# A nanobody against a T9SS type A sorting domain

A phenylalanine stands on one of the target's β-strands, with isoleucine and leucine side chains nearby and a lysine and an arginine farther along the site. The target is a T9SS type A sorting domain-containing protein from Bacteroidota, possibly just one domain of it. Every structure and binding outcome here comes from computation, with no experiment behind it.

Target: MPDTEDALNAFLGNGLFLVNLPKYFFDEELQFNLVNVAGERIWQNESVGQPSMIFEMGQIPTGFYILTVSSGKLKRSTLVLSNQGY

Starting nanobody: QVQLVESGGGVVQAGGSLRLSCAASGSTEGIALMAWYRQAPGNVRRLVAAIAVKKGTTNYEDSVRGRFTISRDNAENTVSLQMNSLKPEDTAIYYCNVLVLNEETGDHYKSWGQGTQVTVSS

Co-folded model of the target and the binder:
């Protein structure tokens, strides 16, 4: 059974973007990219990885997005639902 | 390449119900999201409902929430849209869509069906 602590996952809602990082991203210099399903980049950030990260975001339309997190050698993506009410 | 075949469209009276179905075939590995879009005359194609393959999480356009239900067959790459309490405003061509995502690269593409007409008469 995979360790849920080692999975990239994220939640986007109420003006906040919460990202939970797998251990191999801890203390690494990371690039975050968030694109909509049409492929348009709507947000990016460069930060040092921590187990749970919170970013402030403006209102993002409800729907699915793709988060990509990378450090030099490693890259991972996941599907993210934005649930911003309206 | 993923191929999509929709079925279930037709003409129905307001207040009625229809069930749309879409079967995905071909290179279906990596499908992350299955969805229905619709396009009314003179308008852009807009999302109606979507379901994430791994988690089963759903998202609905506000105007259909509570009336439409998206579901996926666990054993097959088939997505369905149960449409209840239909209104004339639901009249549109409905398109099946999949999003294929490579989680290790972030590469993604979409594949579309040819569409099925839904007409709701008052």
């Amino acid at each position: 059974m995979p360790d849920t602590e080692d999975a990239l996952n994220a939640f986007l809602g109420n003006g906040l973007f919460l990202v939970n990082l797998p251990k191999y991203f801890f203390d690494e210099e990371l690039q975050f990219n968030l694109v909509n399903v049409a492929g348009e980049r709507i947000w990016q950030n460069e930060s040092v990885g921590q187990p749970s990260m919170i970013f402030e975001m403006g209102q993002i339309p409800t729907g699915f997005y793709i988060l990509t997190v990378s450090s030099g050698k490693l890259k991972r993506s996941t599907l993210v639902l934005s649930n911003q009410g309206y | 390449q993923v191929q999509l075949v929709e079925s279930g469209g037709g003409v129905v009276q307001a207040g009625g119900s229809l069930r749309l179905s879409c079967a995905a075939s071909g290179s279906t590995e990596g499908i992350a999201l299955m969805a229905w879009y619709r396009q009314a005359p003179g308008n852009v194609r807009r999302l109606v409902a979507a379901i994430a393959v791994k988690k089963g999480t759903t998202n609905y356009e506000d105007s259909v929430r509570g009336r439409f239900t998206i579901s996926r067959d666990n054993a097959e790459n088939t997505v369905s849209l149960q449409m209840n309490s239909l209104k004339p405003e639901d009249t549109a061509i409905y398109y099946c869509n999949v999003l294929v995502l490579n989680e290790e690269t972030g590469d993604h593409y979409k594949s579309w069906g040819q569409g099925t007409q839904v007409t709701v008469s008052s």

Numbering runs sequentially along each chain, without an antibody scheme. Initially, the binder's L33 (CDR1) and A50, A52 and N59 (CDR2) surround that phenylalanine, target F64, while CDR3 meets target I66 and S77. Each candidate is compared with the baseline, the best design so far.

## CDR2 and CDR3 across the strands

What happens when the binder takes T57A, L99Y and E103D?

Prediction: The candidate ranks far worse, with no reliable pose. Binder T57 and L99 only grazed the target's hydrophobic patch, while E103 shared a backbone hydrogen bond with target S77. Tyrosine may be too bulky at 99, but no substitution is isolated.

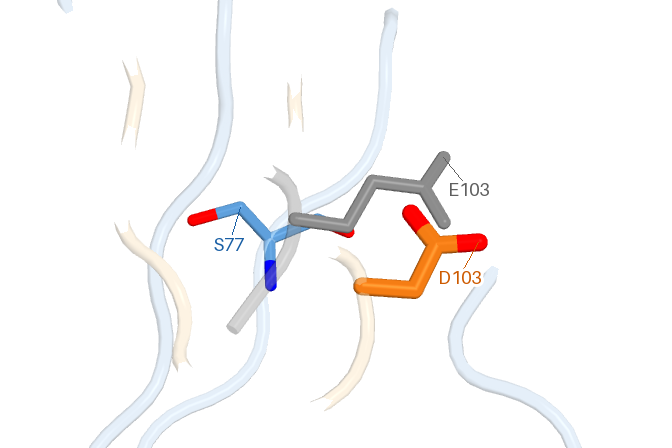
E103D beside target S77, with the old side chain gray, the new one orange and target residues blue. Throughout, dashed lines are the polar contacts of just the one model drawn; only those that persist from model to model count as bonds in the text.

What does L101I do in CDR3?

Prediction: The effect is positive, making this the baseline. Leucine rested against target I66, and isoleucine adds S77 and L79. Branching closer to the backbone probably spreads the same hydrophobic bulk across neighboring strands.

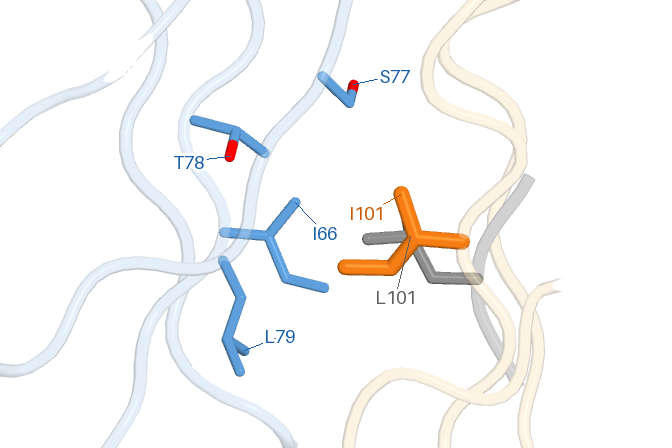
L101I with target I66, S77, T78 and L79.

## Around F64, L79 and S77

How does A52D fare in CDR2?

Prediction: The ranking is essentially unchanged, so alanine stays. Aspartate keeps the contact with target F64 and reaches L79. The cost of placing a charge by hydrophobic groups may cancel the extra contact.

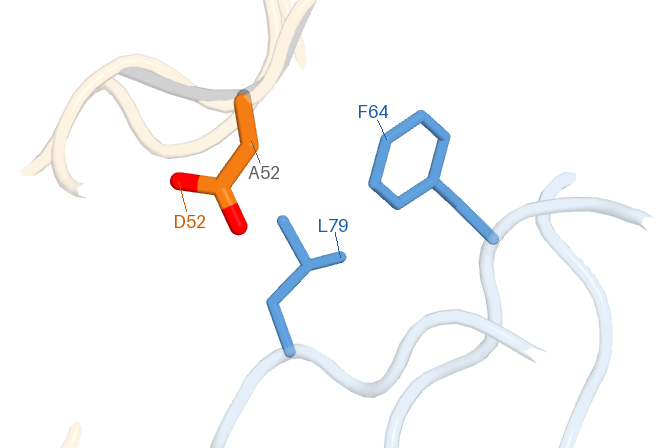
A52D with target F64 and L79.

What about L33F, T57A and I101S?

Prediction: This combination ranks far worse and cannot be placed confidently. Binder L33 lay against target F64 and L79, T57 against F64 and L81, and I101 against I66, S77 and L79. Crowding at 33 or lost packing at the other two could be responsible.

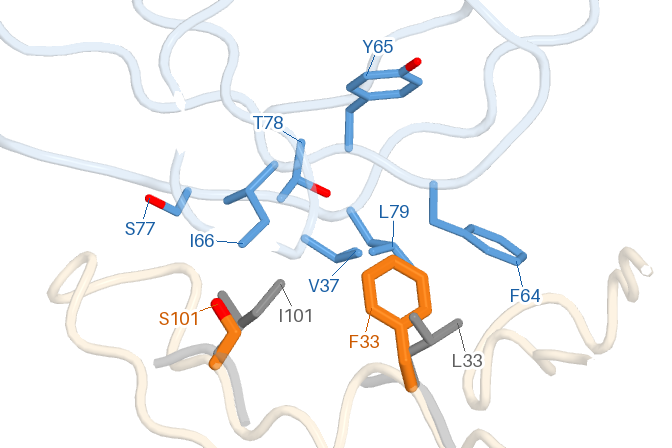
L33F and I101S laid onto the earlier design's pose, near target F64, I66, S77 and L79.

Where do A52Y, E103T and T105Y lead?

Prediction: Their effect is strongly negative. Binder Y52 adds target L79 to F64, and position 105 still only brushes K75. T103 loses the backbone hydrogen bond and packing with target S77, which may be the costly part.

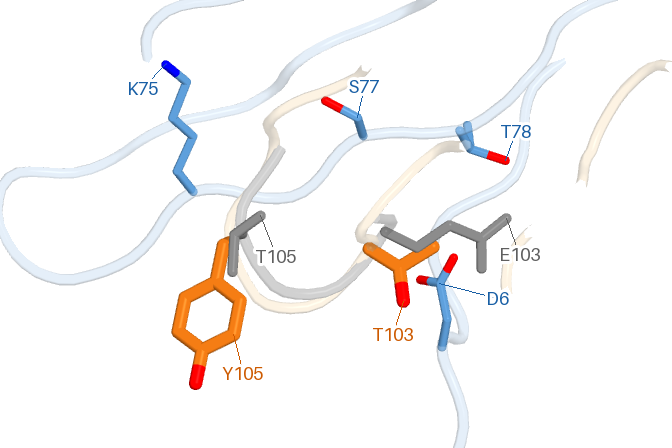
E103T and T105Y near target K75, S77 and T78.

## CDR3 along K75 and R76

What follows from E103Y, E104D and H108Y?

Prediction: The candidate ranks better and becomes the baseline. Binder position 103 trades target S77 for a hydrogen bond from its backbone to R76. D104 keeps its own backbone bond to R76, and Y108 still lies against I66.

Unchanged binder residues find new partners too. G106 gains a backbone-to-backbone hydrogen bond with target K75, D107 forms a salt bridge with that lysine, and I101 exchanges I66 for T78. The loop seems to resettle along the basic strand, though no single substitution can take the credit.

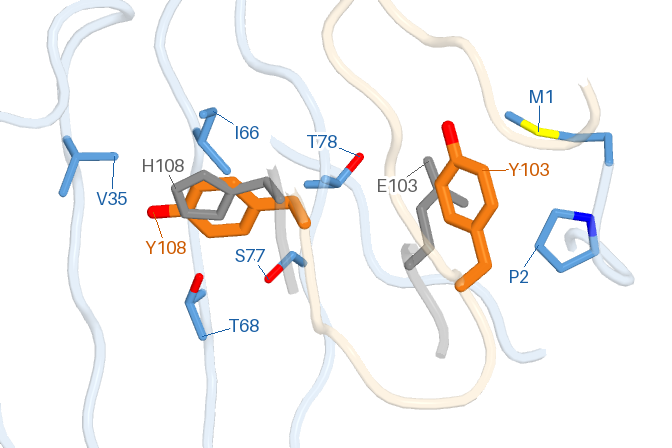
E103Y and H108Y near target V35, I66, T68, S77 and T78.

## CDR2 beside G63

How do N59L, I101N and Y103L perform?

Prediction: They rank far worse, leaving no dependable pose. Binder N59 met target G63 and F64, I101 met S77 and T78, and Y103 bonded to R76. Making 101 polar could weaken packing, but its share is unknown.

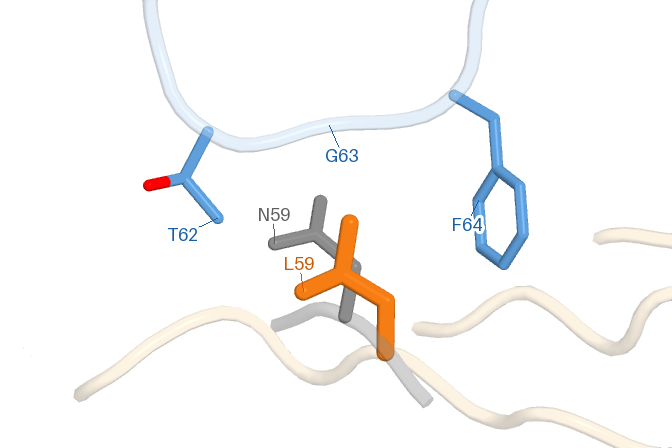
N59L near target T62, G63 and F64.

And N59L with L33I and Y108T?

Prediction: The effect is strongly negative, and the binder's placement is again uncertain. Besides changing position 59, this reshapes the leucine against target F64 and L79 and removes the ring against I66. Any of these could matter.

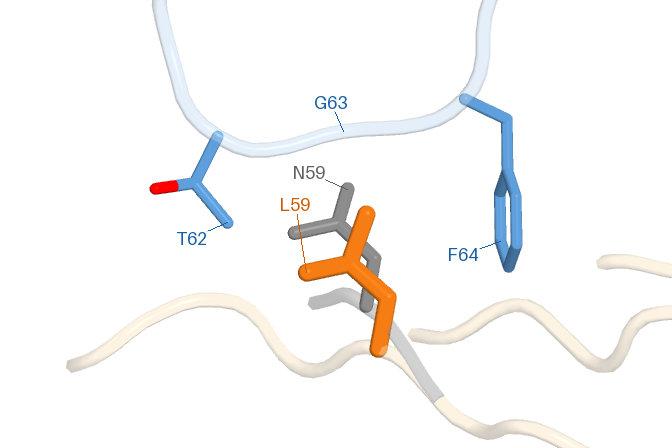
The N59L substitution from this combination, with target T62, G63 and F64.

What does N59L do alone?

Prediction: It ranks worse. Leucine meets target G63 and F64 just as asparagine did, so the contacts offer no explanation. This edge of the patch may suit a polar amide better.

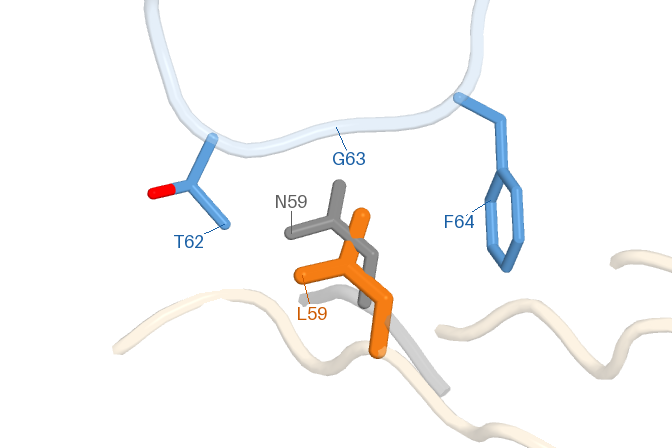
N59L alone, beside target T62, G63 and F64.

## CDR1 and the CDR3 turn

What comes of A32F in CDR1?

Prediction: The candidate ranks far worse. Alanine hardly reached target L79, whereas phenylalanine presses against I66 and L79. Meanwhile, binder I101 loses target T78, D104 loses its bond to R76, and G106 swaps its backbone pairing with K75 for one with S77. The ring apparently gains its place by displacing CDR3.

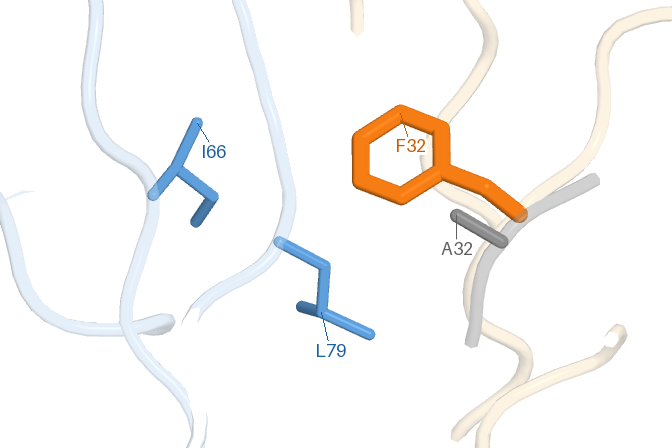
A32F with target I66 and L79.

How does the binder respond to G106A?

Prediction: The effect is strongly negative. Alanine contacts target K75, R76 and S77 and keeps the bond to S77, but the backbone pairing with K75 disappears, as does binder D107's salt bridge. Even a methyl group seems too much for this close approach.

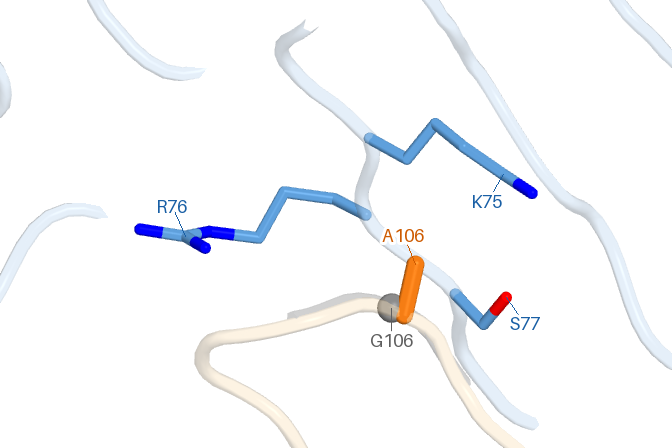
G106A with target K75, R76 and S77.

What do A32S, Y103H and Y108H bring?

Prediction: Together they rank worse. Binder S32 remains only marginally in touch with target L79, and H108 retains I66. H103 loses the backbone bond to target R76, a possible but unproven cause.

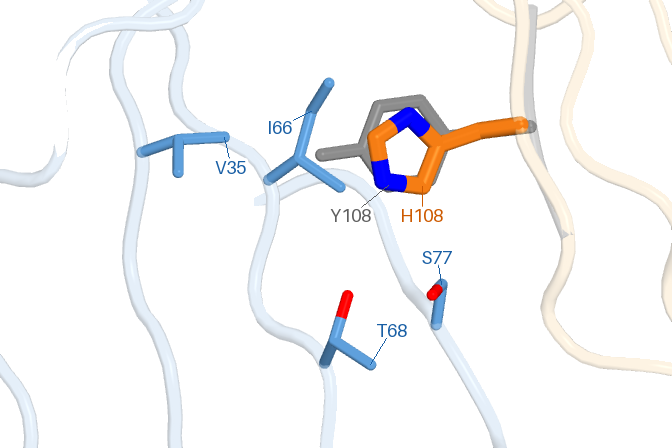
Y108H with target V35, I66, T68 and S77.

## The I66 and F64 surfaces

What is the effect of Y108F?

Prediction: It is roughly neutral, and tyrosine is retained. Phenylalanine keeps target I66 and adds V35, suggesting that the hydroxyl contributes little on this nonpolar surface.

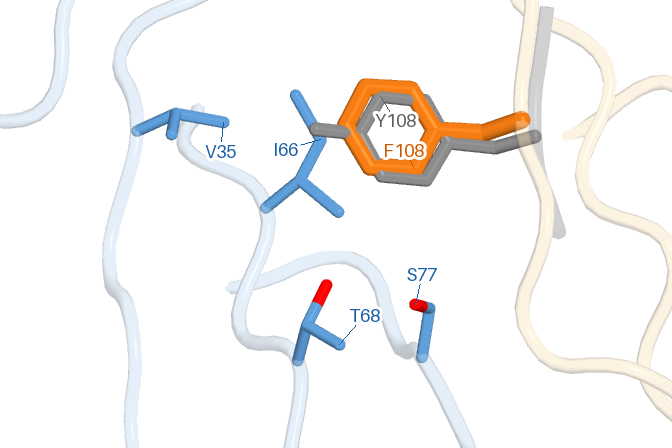
Y108F with target V35, I66, T68 and S77.

How do N59Y, G106Y and Y108L compare?

Prediction: They rank far worse, with no trustworthy pose. The original binder residues met target G63 and F64, K75 and S77, and I66, respectively. Given the alanine result, tyrosine at 106 is a likely culprit, though it is not isolated.

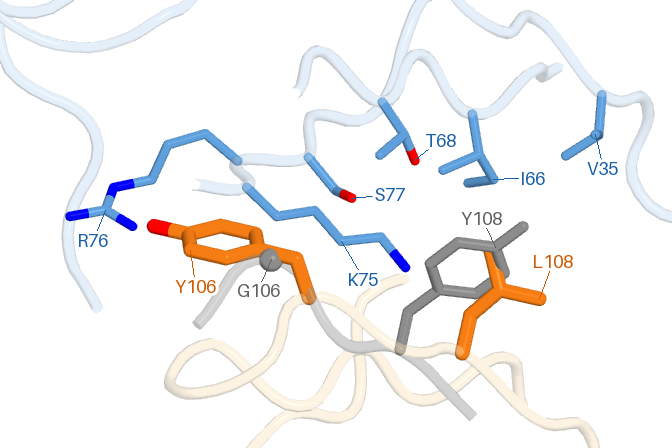
G106Y and Y108L near target I66, K75, R76 and S77.

What happens with N59Q?

Prediction: The ranking holds about level, so asparagine stays. Glutamine preserves the contacts with target G63 and F64 and adds a hydrogen bond to T62's backbone. That fits a preference for an amide here, although the extra bond brings no clear gain.

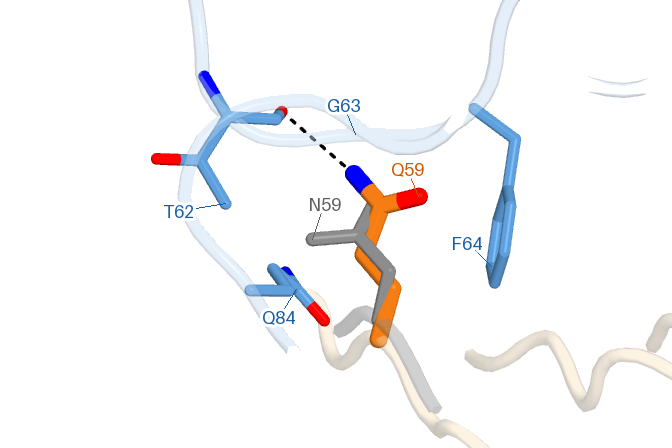
N59Q with target T62, G63 and F64.

What do L33M, A52D and Y103A do together?

Prediction: There is little net effect, and the baseline stands. Binder M33 adds target V37 to F64 and L79, and D52 adds L79, while T57 loses F64 and A103 loses the bond to R76. Gains may offset losses, or Y103 may simply be dispensable.

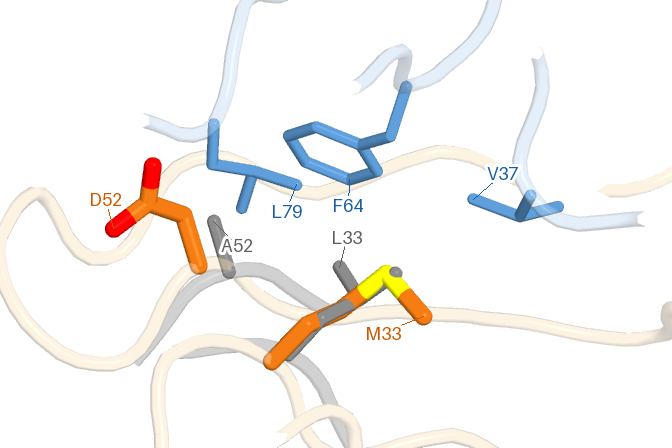
L33M and A52D with target V37, F64 and L79.

## The whole interface

The best design carries L101I, E103Y, E104D and H108Y. It ranks far better than the start, with a moderately confident predicted interface.

Final nanobody: QVQLVESGGGVVQAGGSLRLSCAASGSTEGIALMAWYRQAPGNVRRLVAAIAVKKGTTNYEDSVRGRFTISRDNAENTVSLQMNSLKPEDTAIYYCNVLVINYDTGDYYKSWGQGTQVTVSS

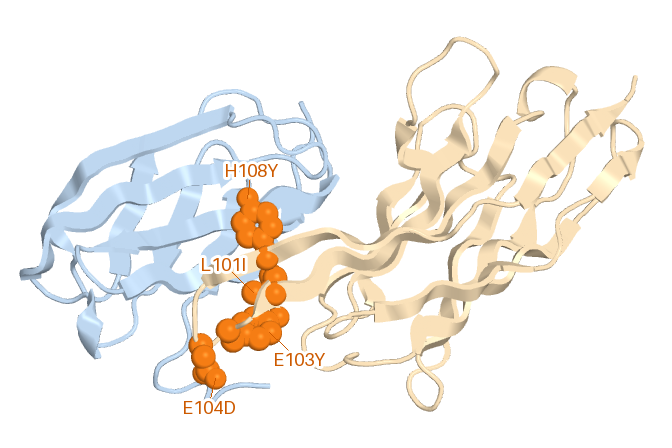
The final complex, with the target pale blue, the binder pale orange and side chains that differ from the start as orange spheres.

The predictions favor covering the target's hydrophobic patch with modestly sized side chains. Binder L33, A50, A52, T57 and N59 surround target F64, with L33 also reaching L79 and T57 reaching L81. Position 59 does best with an amide. Binder L99 and Y108 cover target I66, and phenylalanine serves about equally at 108.

Along target K75 to T78, the predictions favor a close-fitting CDR3: isoleucine at 101, backbone hydrogen bonds from 103 and 104 to R76, glycine at 106, and an acidic D107 paired with K75. Binder K110 adds a hydrogen bond to the backbone of target V37.

They argue against a bulky ring at binder position 32, leucine at 59 and even a small side chain at 106. Extra contacts are not expected to strengthen binding when they cost CDR3 its hold on the basic strand.